# Side-chain changes in a nanobody against a Mesorhizobium DUF982 protein

A site that mixes exposed hydrocarbon with charged groups poses a chemical problem: a binder must cover the nonpolar surface without stranding charges away from water or a partner. The target here, a DUF982 domain-containing protein from Mesorhizobium, presented such a site on a mostly helical surface.

Target sequence, possibly one domain of the protein: MANPNFDRPVPIRIDDARDVQNARDAYDILTHWQGIPDLDHTGAIAVCRKALMGQRTGKEARQAFQRFAHNNRILADDPAAGALRMRAPWPR

Starting nanobody (VHH): EVQLVESGGGLVQPGRSLTLSCAASGFTVKDYLMGWYRQAPGKQRELVAAIFVDDIFYADSVKGRFTISRDNAKNSIYLQMNSLRPEDTALYYCAALGSTQLGQYWGQGTQVTVSS

The predicted pose of the binder on its target:
Amino acid sequence: MANPNFDRPVPIRIDDARDVQNARDAYDILTHWQGIPDLDHTGAIAVCRKALMGQRTGKEARQAFQRFAHNNRILADDPAAGALRMRAPWPR
Amino acid sequence: EVQLVESGGGLVQPGRSLTLSCAASGFTVKDYLMGWYRQAPGKQRELVAAIFVDDIFYADSVKGRFTISRDNAKNSIYLQMNSLRPEDTALYYCAALGSTQLGQYWGQGTQVTVSS
Repeated sequence: MANPNFDRPVPIRIDDARDVQNARDAYDILTHWQGIPDLDHTGAIAVCRKALMGQRTGKEARQAFQRFAHNNRILADDPAAGALRMRAPWPR
Repeated sequence: EVQLVESGGGLVQPGRSLTLSCAASGFTVKDYLMGWYRQAPGKQRELVAAIFVDDIFYADSVKGRFTISRDNAKNSIYLQMNSLRPEDTALYYCAALGSTQLGQYWGQGTQVTVSS
């Protein structure tokens, strides 16, 4: 399988800070994630899997993983960069 | 502006089938991760099914019974629900994940009630 590098690291903090730098490392995090599946999670898995199959680029995998990390609040140092978002409220 | 409009909910007996539709406007469904969520009273929402290009996800509770599909010409996604059970009773929402912004779009929901 391919393992494309990200175009730039995604810094995360789950327990400790780490930089996620390729599709394989992102895929391992996503498939061991303990949260309830949602569109960000399922989408990141799909794009990272396709990248490991050589069907998508490392940049595409990075973008999908970074979206997942942002929405699950595990980005290590992205407070202001993610401030502009458009979404509808989720009903309880 | 983006809108998602669900339809096709109703009251059905166990073992019957329903098809839910989600018509999208303001974007092209083929380019976005889309899916169906459901929420029963007093429970957390759950992702039931999702579609992105050729990738499809189903929750374990619906595998083999539900099928998600996309019709690009009608700019819509569908959820075919077969062998319905009382535990499938919920408000079903269509959702789409935006490609250029960190956010999601939601419909108003369509009620599915499975009861004798």

All structures and differences in binding came from computational assessment of predicted interfaces, and none was measured. Each variant was built from and compared with the best design so far, called the reference. Numbering is sequential along each chain and follows no antibody scheme. All changes were in the binder.

## S99T

S99, a CDR3 serine that only grazed target R67, was changed to threonine. The variant outperformed the starting design in silico and became the reference. The backbone of T99 formed a hydrogen bond to R67, while binder L33 lost its contact with target L39. The branched side chain may have helped indirectly, by adjusting the shape of the loop.

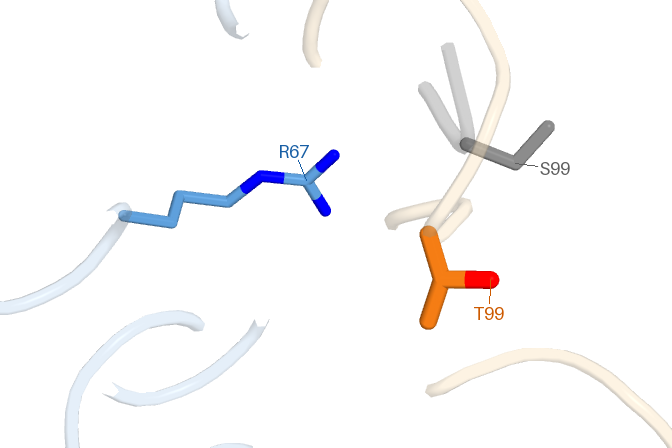
S99T beside target R67, with the old side chain gray, the new one orange and target residues blue. The close-ups each come from a single predicted structure, whose polar contacts are dashed; a bond that most other predictions lack is treated as absent in the text.

## L97Y

Tyrosine replaced L97, a CDR3 leucine that lay against target L39, D40 and R67. This variant was predicted to bind worse and was set aside. Of those partners Y97 kept only R67, although binder L33 regained target L39 and binder Y37 reached target W90. The longer, flat ring probably fitted the surface around L39 and D40 less well than leucine.

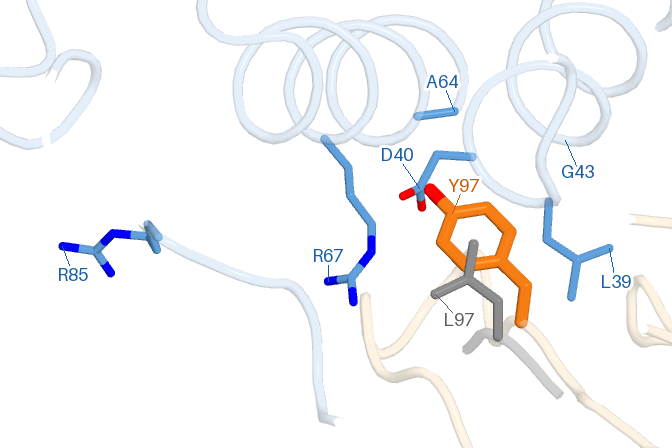
L97Y with nearby target residues, including L39, D40 and R67.

## D54V

In CDR2, D54 formed a salt bridge with target K50 and was changed to valine. The variant underperformed in silico by a wide margin, so D54 stayed. No reliable bound arrangement emerged. Valine cannot pair with a lysine's charge, which suggests that the salt bridge helped to position the binder.

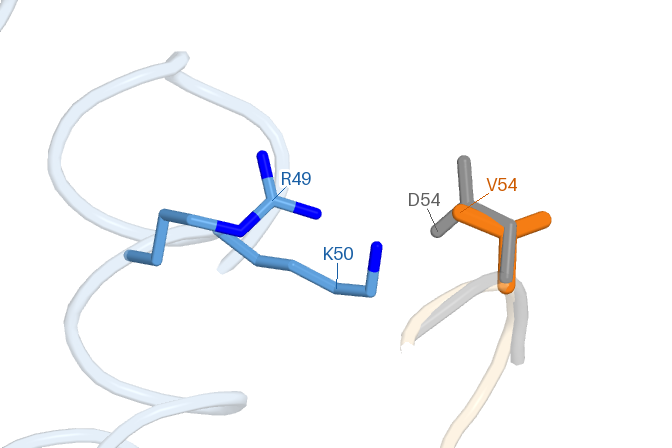
D54V overlaid on the reference pose, near target R49 and K50.

## Q101E

Q101 in CDR3, whose side chain made only slight contact with target R67, became glutamate. Predicted binding was essentially unchanged, and the reference stood. E101 remained just as peripheral, apparently not placed to pair its new charge with the arginine.

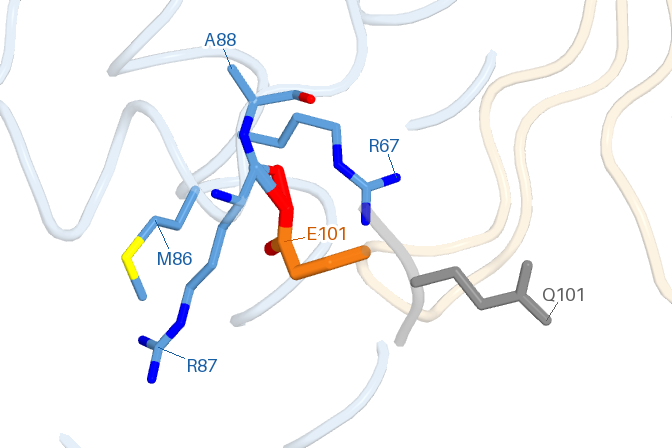
Q101E with target R67, M86, R87 and A88.

## L33V, T99S and Q104P

Three changes came together. L33 in CDR1, which rested on target G43, became valine. T99, hydrogen-bonded through its backbone to target R67, returned to serine. Q104 in CDR3, which brushed target L39 and A88, became proline. The combination was predicted to bind better, and all three changes were carried forward.

The binder shifted on the target. V33 met target L39 and T42, P104 also met L39, and S99 kept the backbone bond, which therefore did not require threonine. Binder A50 took up contact with target T42 as binder F57 lost it, and binder F52 left target V47 and K50. Closer enclosure of L39 may explain the gain, but no single change could be credited.

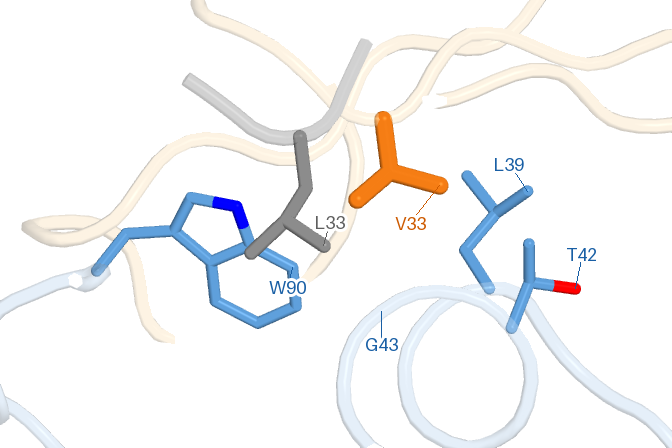
L33V with target L39, T42, G43 and W90.

## L102N

Asparagine replaced L102, a CDR3 residue in marginal contact with target R67 and N71. The variant roughly matched the reference in silico and was not adopted. N102 only skimmed N71, and binder D55 lost its salt bridge to target K50. The leucine's hydrophobic surface seemed to contribute little.

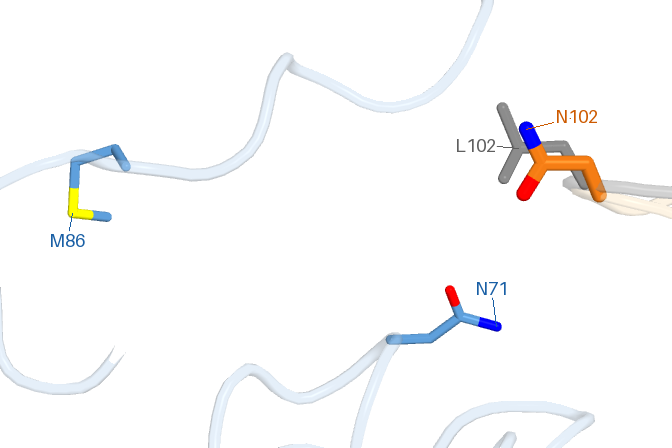
L102N with target N71 and M86.

## A95S

A95, at the base of CDR3, lightly touched target L39 and was changed to serine. This variant was predicted to bind about as well as the reference, which kept its alanine. S95 made similarly light contact, while binder D54 lost a salt bridge to target R49 and binder P104 lost its packing on L39. A small hydroxyl group evidently could be accommodated.

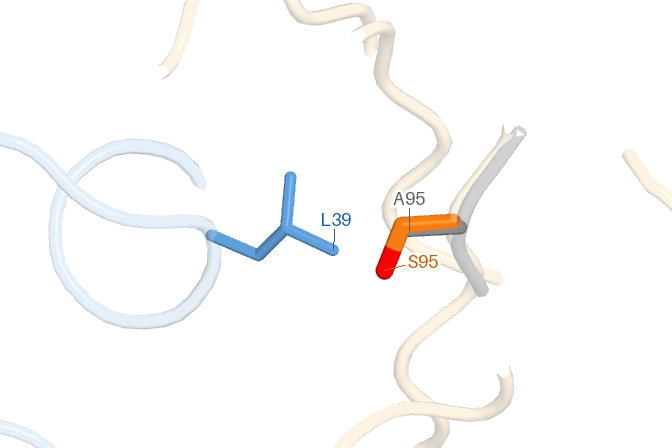
A95S beside target L39.

## D55F, S99E and T100G

D55 in CDR2, which lay on target A46 and formed salt bridges with target R49 and K50, became phenylalanine. S99, bonded through its backbone to target R67, became glutamate, and T100, which grazed R67, became glycine. In silico the variant performed about level with the reference, and none of the changes was kept.

In a shifted pose, F55 covered target T42, I45 and A46, E99 paired with target R56, and the G100 backbone bonded to R67. Binder R45 and W106 gained contacts with target P91 and W90, respectively. Binder Q101 lost its backbone bond to R67, however, and binder P104 left target L39. Gains and losses may have cancelled.

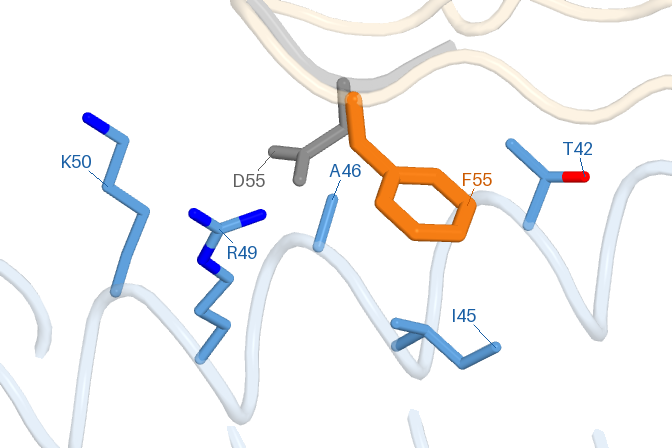
D55F with target T42, I45, A46, R49 and K50.

## A95F

Phenylalanine replaced A95, the alanine just within reach of target L39. The variant was predicted to bind far worse and was discarded. It could not be placed on the target with confidence. Because serine had been tolerated, the likely cause was size: a ring could crowd L39 or the neighbouring binder side chains.

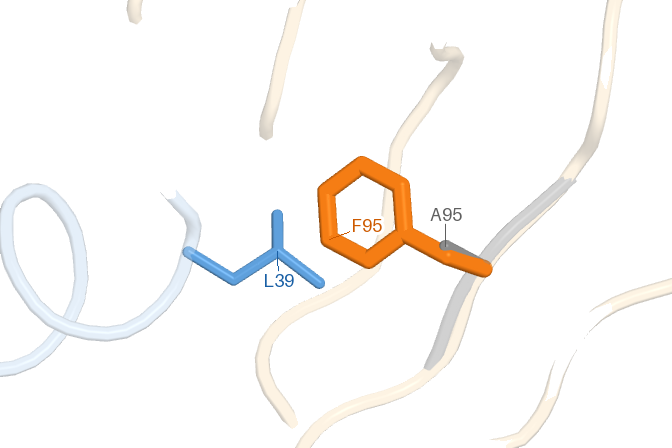
A95F overlaid on the reference pose, beside target L39.

## A95P

The same alanine, with its faint contact to target L39, was changed to proline. This variant underperformed the reference in silico, and A95 remained. P95 did pack against L39, but binder G98 lost its backbone hydrogen bond to target R67. Proline restricts the backbone and lacks an amide hydrogen, so it may have distorted the start of CDR3.

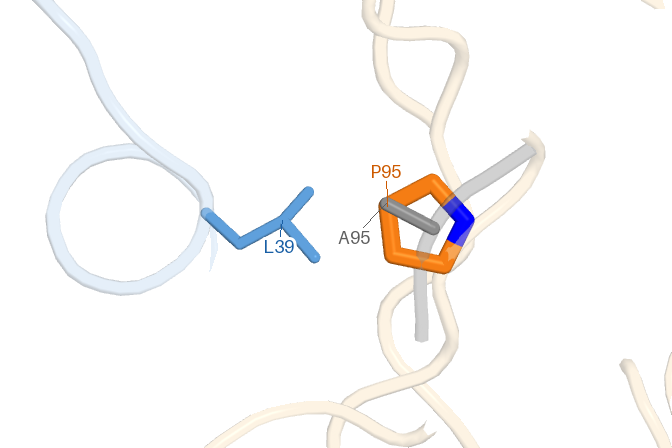
A95P beside target L39.

## D55F

The phenylalanine change was next made alone at D55, which contacted target A46 and paired with target R49 and K50. Predicted binding hardly moved, and the aspartate was retained. F55 gave up both salt bridges and spread across target T42, I45, A46 and R49. Nonpolar contact apparently compensated for the lost charge pairing.

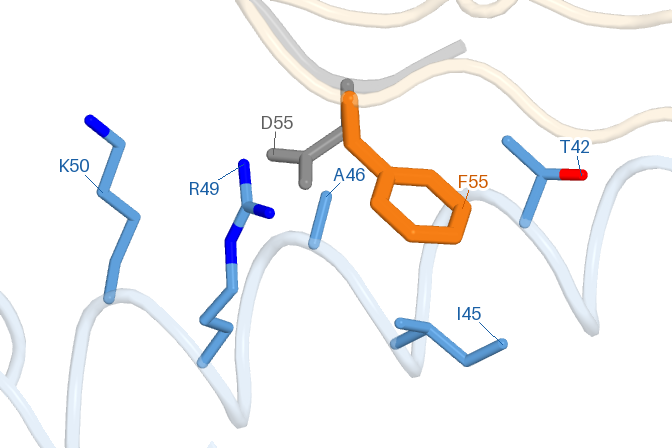
D55F among target T42, I45, A46, R49 and K50.

## F52G

F52, a CDR2 residue whose ring rested on target A46, was changed to glycine. The variant underperformed severely in silico and was dropped. No dependable model of the complex was obtained. Removing the ring probably uncovered nonpolar surface on the helix, and glycine may also have loosened CDR2.

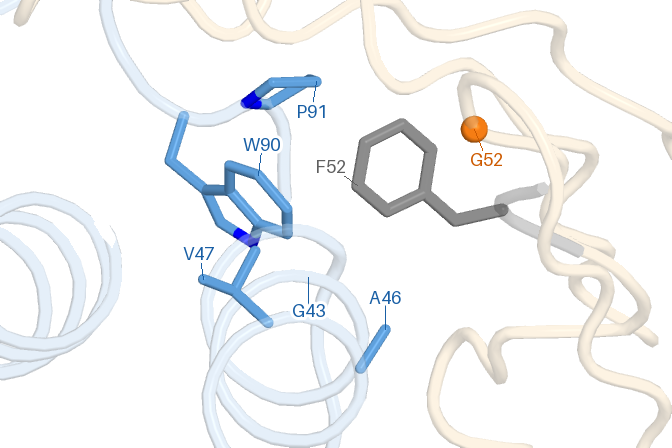
F52G with nearby target residues, including G43, A46 and V47.

## D31W, G35P and F52L

In CDR1, D31 had no consistent target contact and became tryptophan, while G35 brushed target L39 and became proline. F52, on target A46, became leucine. Far worse binding was predicted, so the reference stood. With no reliable pose, contacts could not assign the cause. Proline may have disrupted the strand, or leucine may have substituted poorly for the ring, but the changes were not separated.

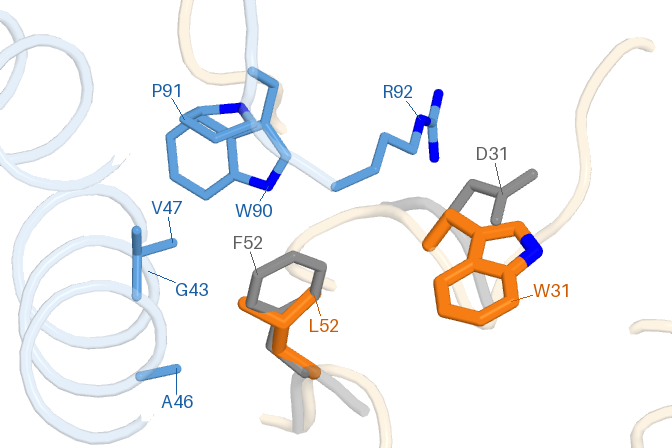
F52L and D31W overlaid on the reference pose, with target residues including G43, A46, V47 and R92.

## D31F

Phenylalanine alone replaced D31, which lacked a steady partner on the target. The variant was on a par with the reference in silico and was not kept. F31 found no steady partner either, and binder D55 lost its salt bridge to target K50. This tolerance of a ring hinted that the preceding loss owed more to G35P or F52L than to D31W.

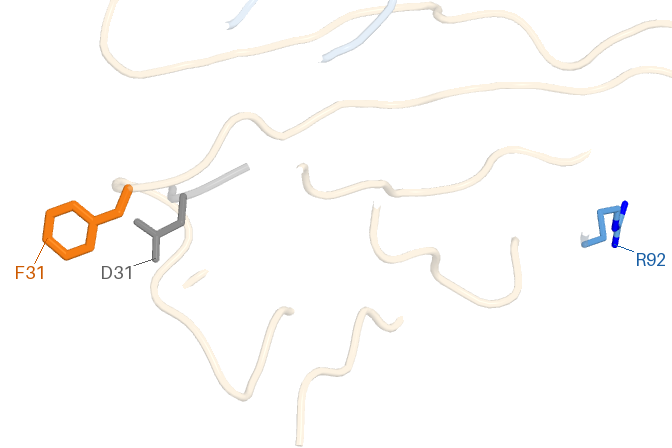
D31F with target R92.

## V53L

V53 in CDR2, which lay against target K50, was changed to leucine. The variant outperformed the reference in silico and replaced it. L53 reached target A46 and R56 as well as K50, and binder F52 gained target G43. Salt bridges from binder D54 to target R49 and from binder D55 to K50 were lost. Lysine and arginine have long hydrocarbon stems, and the extra reach of leucine probably let it cover these together with the alanine.

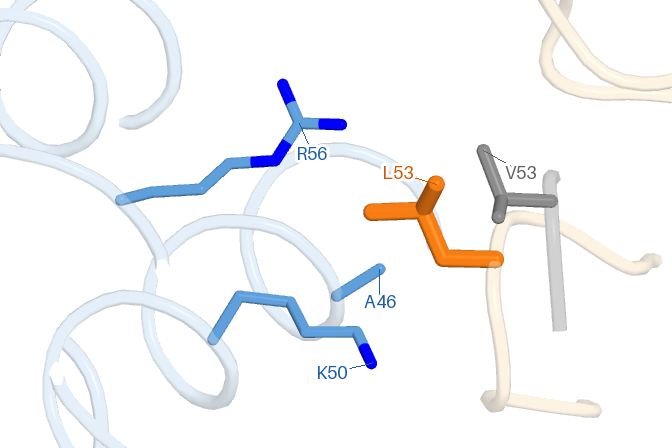
V53L with target A46, K50 and R56.

## L53K

Lysine then replaced L53, which contacted target A46, K50 and R56. This variant was predicted to bind worse, and leucine was retained. K53 placed its positive charge close to R56 and no longer made leucine's packing contacts. Both repulsion and lost packing probably contributed.

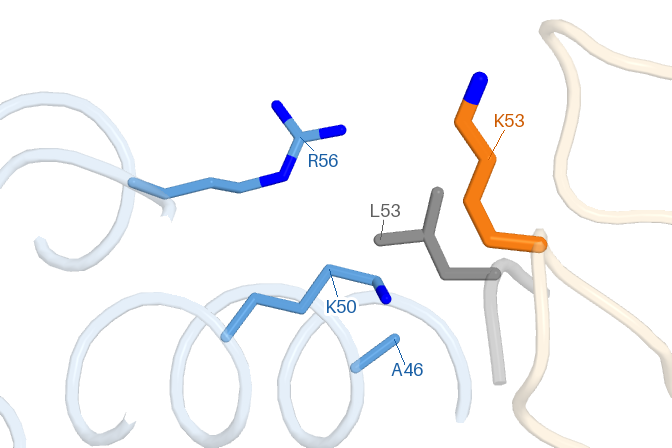
L53K with target A46, K50 and R56.

## A95F in the L53 background

A95, still in light contact with target L39, was changed to phenylalanine in the updated reference. The variant underperformed heavily in silico and was rejected. Once more no credible pose was found, consistent with a lack of room that the CDR2 change had not relieved.

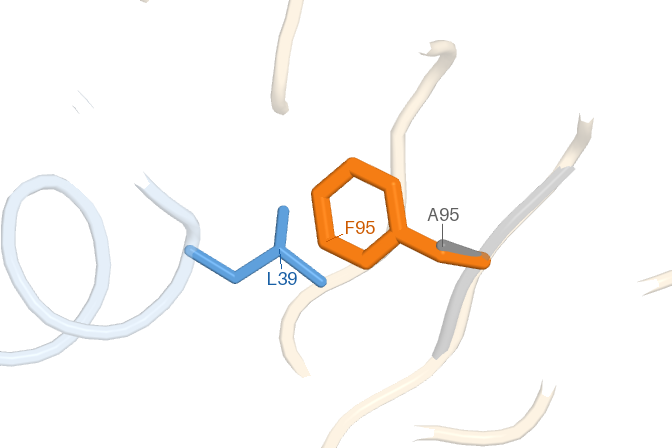
A95F superimposed on the reference pose, next to target L39.

## S99Y

Tyrosine replaced S99, whose backbone was hydrogen-bonded to target R67. The variant was predicted to bind about equally well, and serine stayed. Y99 preserved that bond and added both packing and a hydrogen bond with target Q63. The contacts did not explain why these additions brought no gain.

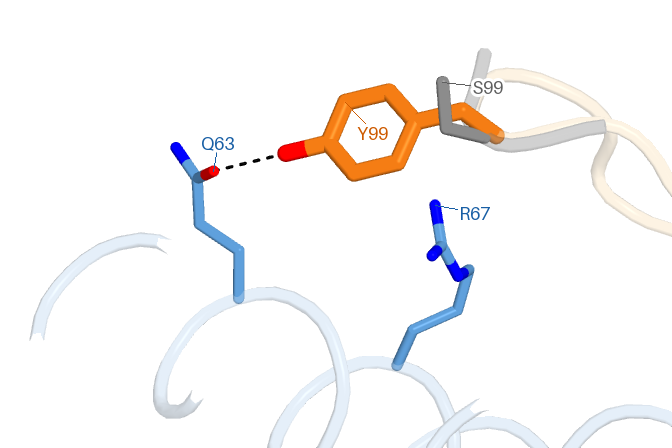
S99Y with target Q63 and R67.

## L33V, V53L and Q104P: the resulting design

The best design overall was the V53L variant, which differed from the start by L33V, V53L and Q104P. It was predicted to bind far better than the starting nanobody, and its interface was modelled with confidence.

Final sequence: EVQLVESGGGLVQPGRSLTLSCAASGFTVKDYVMGWYRQAPGKQRELVAAIFLDDIFYADSVKGRFTISRDNAKNSIYLQMNSLRPEDTALYYCAALGSTQLGPYWGQGTQVTVSS

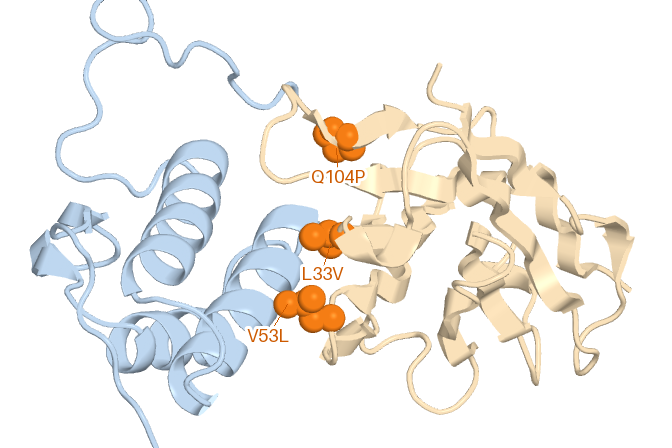
The whole final complex, with the target pale blue, the binder pale orange and side chains that differ from the start as orange spheres.

## What the predictions favored

The predictions favored a binder that surrounded target L39 with compact nonpolar side chains, here V33, L97 and P104, while binder Y37 packed against that leucine and hydrogen-bonded to its backbone. Binder L47, A50 and F57 extended the contact over target P37, D38 and T42. Farther along the helix, the preferred binder residues were an aromatic ring at 52 over target G43 and A46, leucine at 53 against target A46, K50 and R56, and an acid at 54 paired with K50. Target R67 was held by the backbone of binder G98 and S99, so loop shape probably mattered more there than side-chain chemistry.

Binder position 55 accepted either aspartate or phenylalanine, position 95 suited alanine or serine, and the single changes at 31, 101 and 102 made little difference. The predictions argued against a bulky ring or proline at 95, tyrosine at 97, a positive charge at 53, and removal of the ring at 52 or the acid at 54.